The target is an ABC-type dipeptide transporter from Pseudomonadota.

Target sequence: MTTMPILDIQNLTIAFQQNGQQRVVVENLSLSIAKGETLALVGESGSGKSVTALSVLRLLPSPPVVYTSGDILFNGESLLNADEKILRQHRGNSISMIFQEPMVSLNPLHQIEKQLSEVLIIHRGMRKEAARGEILDVLDRVGLRDAQKRLNAYPHQLSGGERQRVMIAMAILTKPSLLIADEPTTALDVSVQAQILTLLKELKQEMNMSLLFITHNLNIVRKLADNVAVMCQGKCVEQNQRDRLFNQPQHPYTQKLLDSEPSGRAIPLAESSGNLLEIKI

Starting minibinder: MDEFIEYFKDEIKEFLELLLNGEEEKVYESFSYYKMIMFYLLLKEIYGFTGNPDSIREVLEKL

The predicted pose of the binder on its target:
Amino acid sequence: MTTMPILDIQNLTIAFQQNGQQRVVVENLSLSIAKGETLALVGESGSGKSVTALSVLRLLPSPPVVYTSGDILFNGESLLNADEKILRQHRGNSISMIFQEPMVSLNPLHQIEKQLSEVLIIHRGMRKEAARGEILDVLDRVGLRDAQKRLNAYPHQLSGGERQRVMIAMAILTKPSLLIADEPTTALDVSVQAQILTLLKELKQEMNMSLLFITHNLNIVRKLADNVAVMCQGKCVEQNQRDRLFNQPQHPYTQKLLDSEPSGRAIPLAESSGNLLEIKI
Amino acid sequence: MDEFIEYFKDEIKEFLELLLNGEEEKVYESFSYYKMIMFYLLLKEIYGFTGNPDSIREVLEKL
């Protein structure tokens, strides 16, 4: 009774091989994202979150990376077995990425309009003149004030929140089916962070877009995720619906991760956390 | 993950030194967009890299 997921990682093992030695960095990973679903991928440094995200678009160099078993399916199509031409058609088009650091998304040497129009020219075959209208519509949709005047700006002439909105605009111009978001709000102050999270939630709903959200911030996970996968040392040690994971964590690592939240364990709630006896402070 | 860093060590040093010196044009001439994404994500996962000058210096000291 399962509908086909937009992203389906099946028993994936990723190893680094050099000088006759092989070291596994992701081991027997299975996870999936339904259409319109947000999956949060959480874990400490070195857990394999970033390697997993990079593997979706096959951005890890091979060699030295070897995919020793499993597969990655996007809309039922293997990305691991796709030729490079097919991968290029997905990257920045049907599958987009946004990051915490603008420098990996925005070229500081180019004006905003130039970078945004290149996305439409490359993936939609648009003429430069026709692209401006869509660019202005998307910039307005992401809440960039006075967007028409900002087209000629360079990234350094924008505030951090403005750069983040332009980064999101660039990622959604092609109306992707899947957005991979790596800590997209961590470098922003709290009020701007809340605005960006609200924006992402609205865009996801409007576009019926699926979201792979990589973060260590459990408060964002509580607000944005439908499901959570917990990674530890290259393995997914637990995955569940968001509320179930937070209320009934089963794996010791998950329990440790939730307990280390500075403000996440105040008092037992009468409702879904009623199974927790008490947390002494 | 040490082996990822060791494999790319020289390129990562060049990437970080160019950034620290403000040589942005050379960064974008020398490194593809996707290679920069890979470096950023790996450095963030391993060292907590944030991309600011202090974080760049901290990573360079550990390499």
């Amino acid at each position: 009774m399962t509908t086909m997921p937009i992203l389906d990682i099946q028993n994936l093992t990723i190893a680094f091989q050099q000088n006759g030695q092989q070291r596994v960095v992701v081991e027997n990973l299975s996870l999936s994202i339904a259409k319109g679903e947000t999956l949060a991928l959480v874990g400490e440094s070195g857990s394999g979150k970033s390697v997993t995200a990079l593997s979706v678009l096959r951005l890890l160099p091979s060699p030295p990376v070897v995919y020793t078993s499993g597969d990655i399916l996007f809309n039922g199509e293997s990305l691991l077995n796709a030729d490079e031409k097919i991968l290029r058609q997905h990257r920045g088009n049907s599958i987009s990425m946004i990051f915490q650091e603008p420098m990996v998304s925005l070229n500081p040497l180019h004006q905003i309009e130039k970078q945004l129009s290149e996305v439409l020219i490359i993936h939609r075959g648009m003429r430069k003149e026709a692209a401006r209208g869509e660019i202005l519509d998307v910039l307005d949709r992401v809440g960039l004030r006075d967007a028409q005047k900002r087209l000629n700006a360079y990234p350094h002439q924008l505030s951090g929140g403005e750069r983040q909105r332009v980064m999101i605009a660039m990622a959604i111009l092609t109306k992707p089916s899947l957005l991979i978001a790596d800590e997209p709000t961590t470098a922003l102050d709290v009020s701007v962070q809340a605005q960006i999270l609200t924006l992402l939630k609205e865009l996801k709903q409007e576009m019926n877009m699926s979201l792979l959200f990589i973060t260590h911030n459990l408060n964002i996970v509580r607000k944005l995720a439908d499901n959570v996968a917990v990674m530890c040392q290259g393995k997914c040690v637990e995955q569940n619906q968001r509320d179930r994971l937070f209320n009934q964590p089963q794996h010791p690592y998950t329990q440790k991760l939730l307990d280390s939240e500075p403000s996440g364990r105040a008092i037992p709630l009468a409702e879904s956390s009623g199974n927790l006896l008490e947390i002494k402070i | 993950m040490d082996e990822f860093i060791e494999y790319f060590k020289d390129e990562i040093k060049e990437f970080l030194e160019l950034l620290l010196n403000g040589e942005e044009e050379k960064v974008y001439e020398s490194f593809s967009y996707y290679k920069m994404i890979m470096f950023y994500l790996l450095l963030k996962e391993i060292y907590g890299f944030t991309g600011n000058p202090d974080s760049i210096r901290e990573v360079l000291e550990k390499l």

All structures and binding outcomes here are computational predictions rather than measurements.

Introducing E45Q into the starting binder gives a large decline in predicted binding. Binder E45, on helix 3, hydrogen-bonds to the target backbone from G46 through S50, whereas the Q45 candidate cannot be placed reliably. Glutamine keeps the size but drops the charge, suggesting that this run of backbone amides favors an anion.

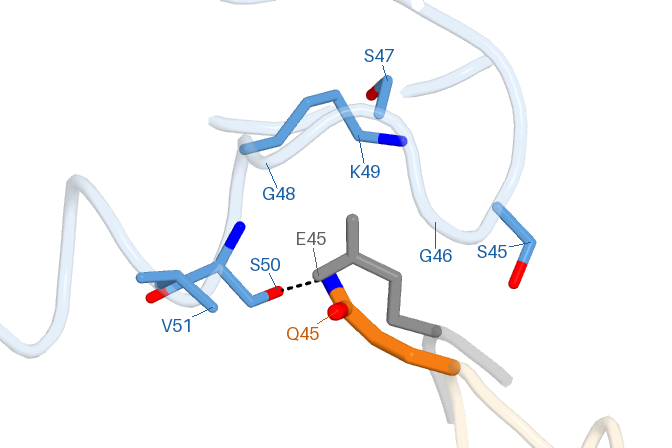
E45Q beside target S45 through V51, with the old side chain gray, the new one orange and target residues blue. Here and below, any dashes link polar atoms that lie close in one sampled model; the text counts only contacts that most of the models share.

With E3F/K35R/L41M on the binder, predicted binding rises over the start, and this candidate becomes the current lead. F3 adds target V25 to its contacts with F16 and R23. The flexible M41 keeps target L54, F99 and D182 and gains S50, while R35 makes no lasting contact. Fuller packing may explain the gain, though no mutation is isolated.

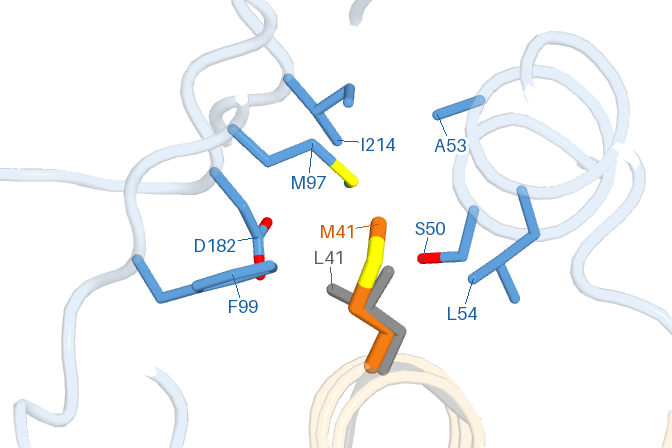
L41M among target S50, L54, F99 and D182.

It would seem that Y7K/L19M/L42Q leaves predicted affinity far lower. In the current lead, Y7 rests on target F16, Q18 and P64, L19 on M103, and L42 on L54. The candidate has no dependable binding mode, perhaps because two of these packing residues become strongly polar.

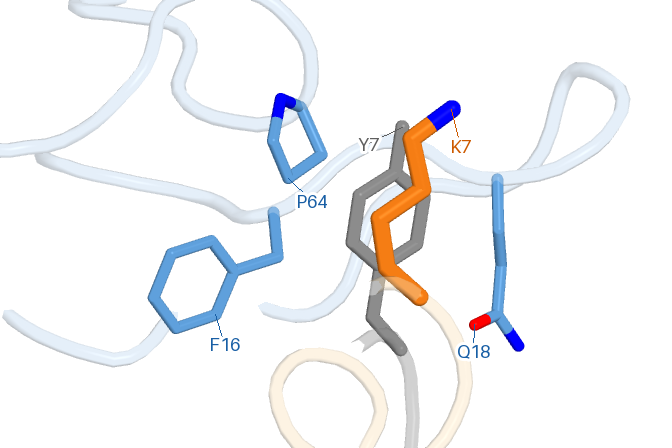
Y7K near target F16, Q18 and P64.

For G51Y, the direction of predicted binding is upward, and the mutation is carried forward. The binder's loop glycine only grazes target E101, whereas tyrosine lies against E101 and V104. The added surface apparently outweighs the loss of binder L19 and Y28 contacts with target M103, and of binder Y33 with V104.

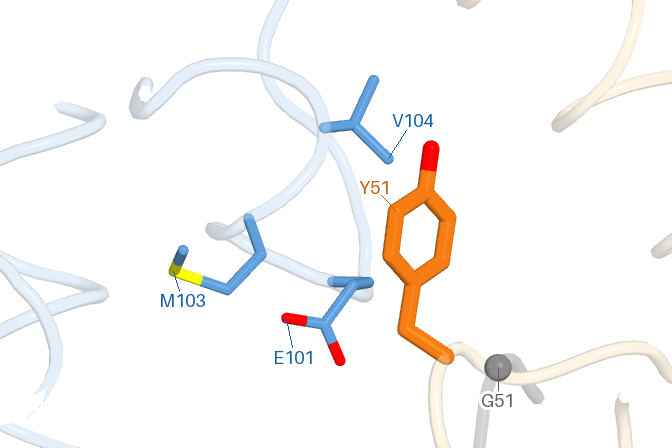
G51Y beside target E101, M103 and V104.

Y28I/Y33L/E45A is predicted to weaken the interaction. Binder I28 trades target N107 for L109, and L33 only brushes the S105 that tyrosine leaned on. A45 keeps its backbone hydrogen bond to target S45 but loses those to G46 and S50, making the missing carboxylate a plausible contributor.

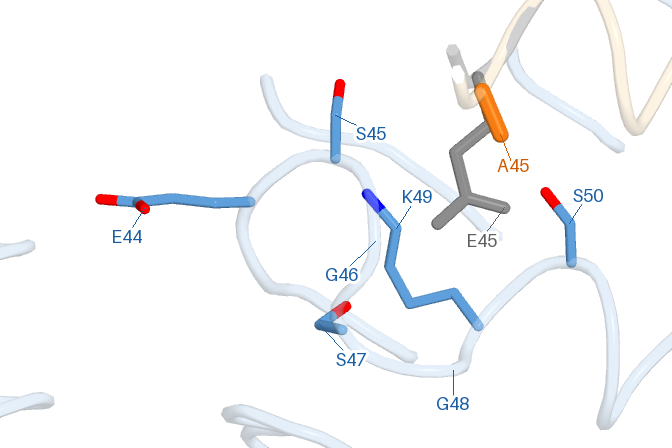
E45A beside target E44 through S50.

Introducing E24K/Y34L/Y40L brings a steep decline in modelled binding. Binder K24 loses target L109, while L34 retains L59 and R91. L40 still touches target F99 and V104 but gives up both packing and a hydrogen bond at E101, which may reflect leucine's shorter reach and lack of a hydroxyl.

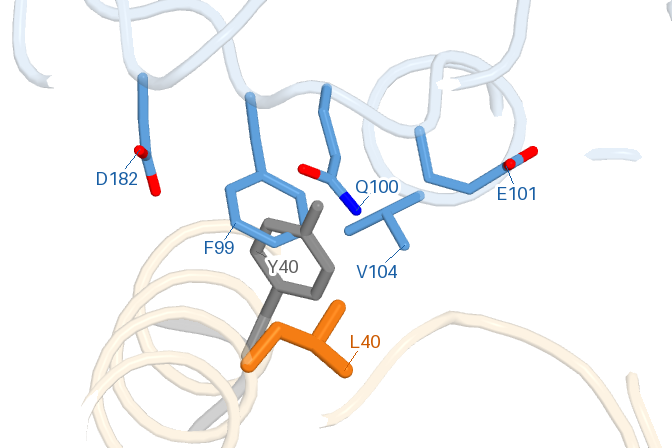
Y40L near target F99, E101 and V104.

With Y7W/F8I/M41F, predicted binding is far down against the current lead. Binder W7 loses target F16, and I8 no longer holds P61, so helix 1 appears less well seated. F41 has the same target neighbors as methionine, leaving any cost of its rigid ring unexplained.

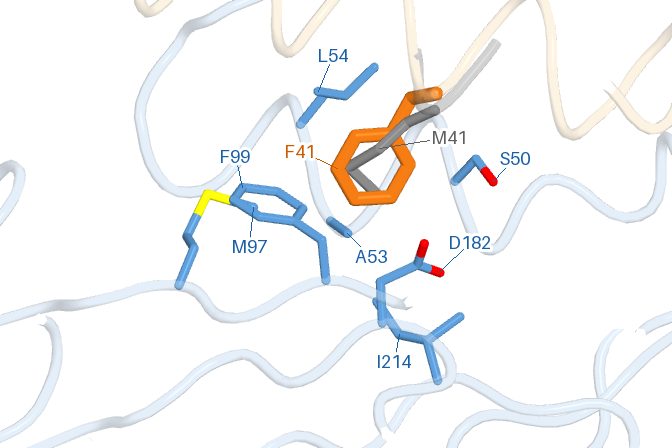
M41F among target S50, L54, M97 and F99.

Y40N/E45L appears to leave computed affinity much lower, with no reliable placement on the target. It removes the binder tyrosine that bonds to the backbone of target E101 and the carboxylate near G46 and S50, probably stripping helix 3 of two anchors at once.

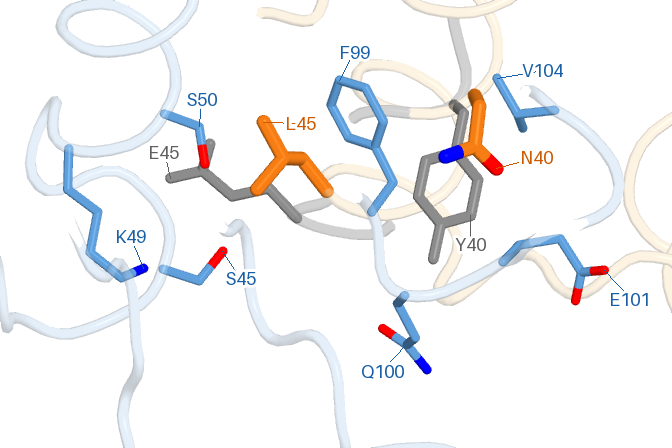
Y40N/E45L with target S45, S50, F99 and E101.

For F4Y/Y51D, predicted binding moves sharply downward. Binder F4 nestles among target F16, V25, V51 and V65, but Y4 keeps only F16, suggesting that a hydroxyl suits this nonpolar patch poorly. Binder D51 loses target V104 and brings a like charge close to E101, while binder Y40 loses its hold on F99 and its hydrogen bond to E101.

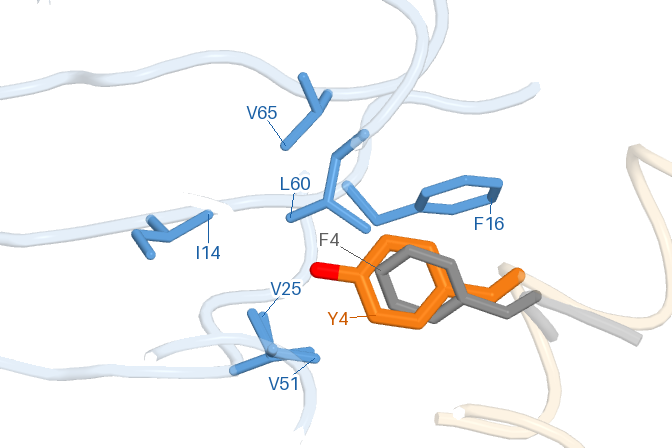
F4Y among target F16, V25, V51 and V65.

The expected effect of F3E/R35K/Y51F is a weaker interaction. Binder E3 gains a salt bridge to target R23 but loses V25, K35 loses a marginal contact with P61, and F51 preserves packing on E101 and V104. A ring at binder position 3 may be worth more than the ion pair, although the accompanying mutations prevent a firm assignment.

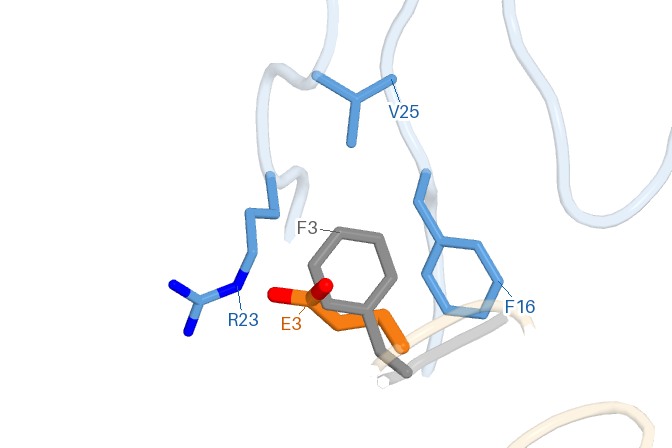
F3E near target F16, R23 and V25.

Introducing I37L/Y40I produces a large drop in predicted binding. Binder L37 adds target M97, but I40 abandons F99 and E101, retaining only V104. A short, branched side chain seems unable to span the surface that tyrosine covers.

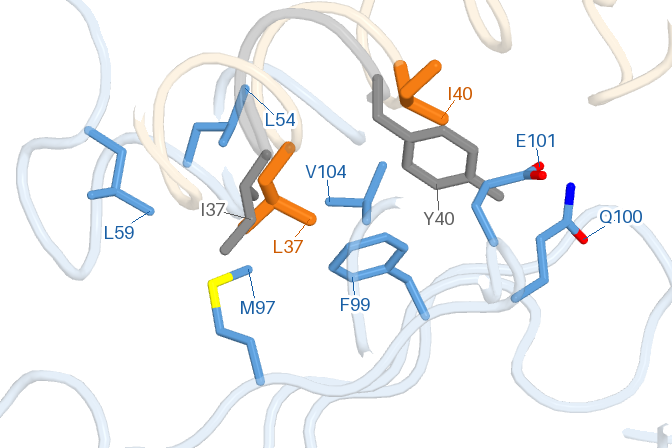
I37L/Y40I with target M97, F99, E101 and V104.

With Y7F/I37A on the binder, modelled binding falls below the current lead. F7 keeps target P64 but loses F16. A37 still touches target F99, presumably burying less of it, and new contacts from binder Y33 and Y34 do not appear to compensate.

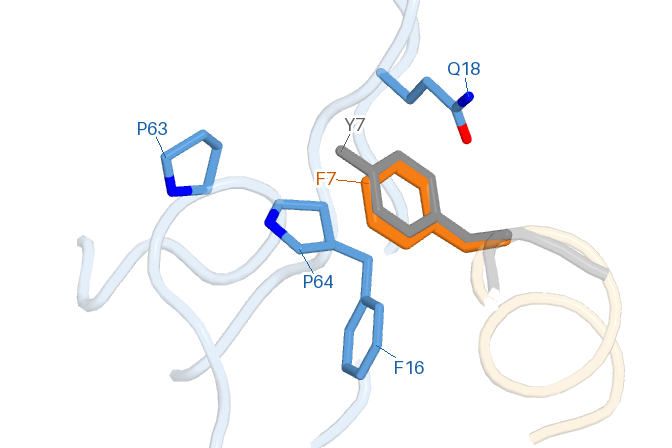
Y7F near target F16, Q18 and P64.

It would seem that E24Y/E45D leaves predicted affinity higher, and both mutations enter the current lead. Binder Y24 meets target P108 and L109 as glutamate did, but offers a less polar surface. The shorter D45 keeps hydrogen bonds to target S45 and G46, loses the one to S50 and forms a salt bridge with K49. Binder K44 also regains a salt bridge to target E183. Either mutation could account for the gain.

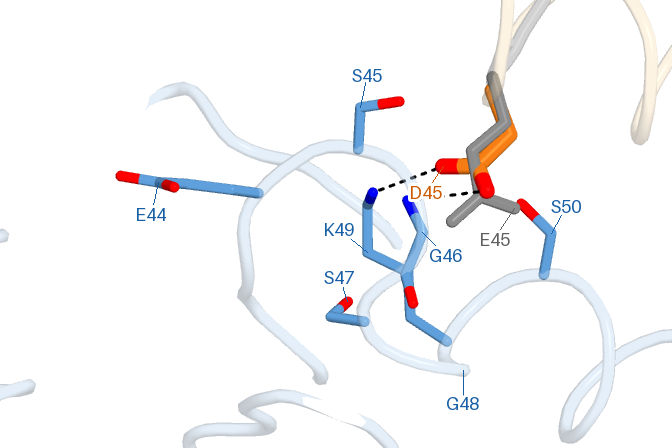
E45D beside target S45, G46, K49 and S50.

For Y28H/Y40F, the computed direction of binding is downward. Binder H28 adds hydrogen bonds to the backbone of target V104 and L106, but F40 loses E101 and binder Y24 loses L109. Since phenylalanine retains target F99 and V104, the result hints that the Y40 hydroxyl matters, without isolating it.

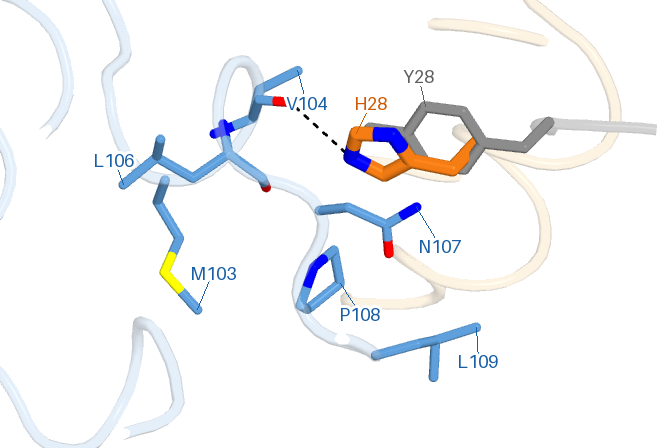
Y28H near target V104, L106, N107 and P108.

Y33N/R35L/Y40W is predicted to weaken the interaction greatly. Binder N33 loses target S105, and L35 has no stable partner. W40 touches target E101 and V104 but loses F99 and the hydrogen bond, so a larger ring seems no substitute for tyrosine.

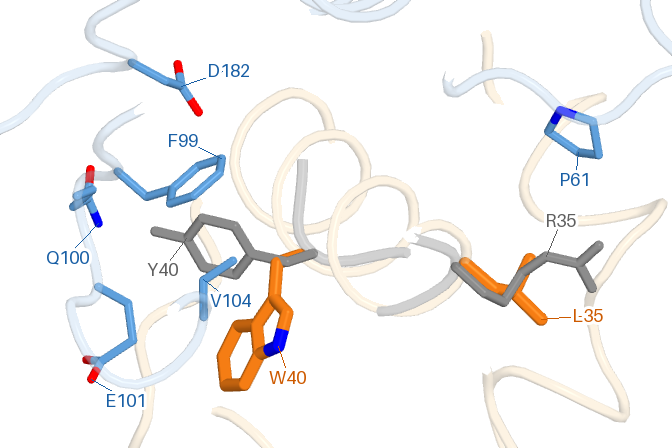
R35L/Y40W with target P61, F99, E101 and V104.

Introducing K44H/D45Q/Y51R gives a large decline in expected binding. Binder H44 loses the salt bridges to target D182 and E183, and Q45 loses the one to K49. R51 keeps target M103 but leaves E101 and V104. Lost charge pairing and reduced loop packing probably both contribute.

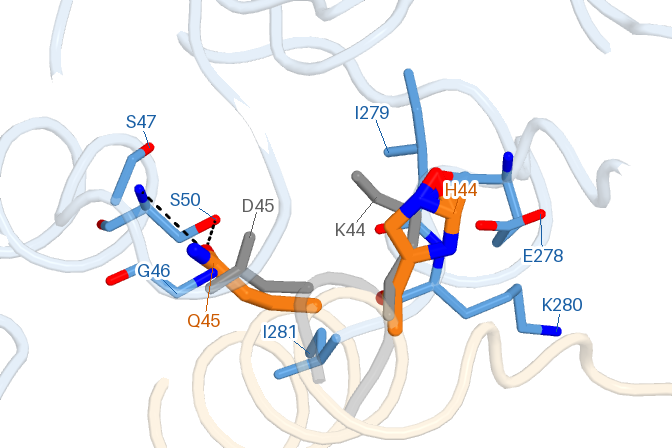
K44H/D45Q with target G46, S47 and S50.

The best design overall carries E3F/E24Y/K35R/L41M/E45D/G51Y. Its interface is modelled with confidence, and its predicted binding is far better than that of the start.

Final sequence: MDFFIEYFKDEIKEFLELLLNGEYEKVYESFSYYRMIMFYMLLKDIYGFTYNPDSIREVLEKL

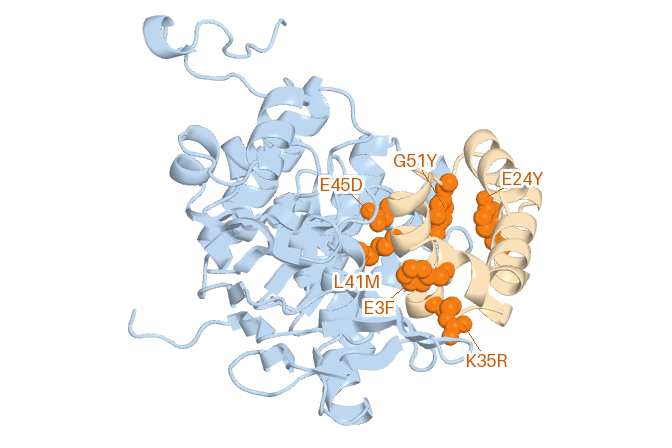
The final complex, with the target pale blue, the binder pale orange and side chains that differ from the start as orange spheres.

The predictions favor a binder whose helix 3 pairs charges with the target: an acid at position 45 for the S45 to S50 segment, with aspartate reaching K49, and lysine at 44 for D182 and E183. On the same helix they favor Y40, which spans target F99 and V104 while bonding to the E101 backbone, and nonpolar I37 and M41 against target M97 and F99. Aromatic binder residues surround this core, with F3, F4 and Y7 around target F16, Y24 and Y28 at P108, and Y51 on E101, M103 and V104.

The predictions disfavor a neutral residue at binder position 45, every replacement tried for Y40, added polarity at 4 and a charge at 51. Only the preferences for glutamate over glutamine at 45 and tyrosine over glycine at 51 rest on single mutations; the others are inferred from mutations made together.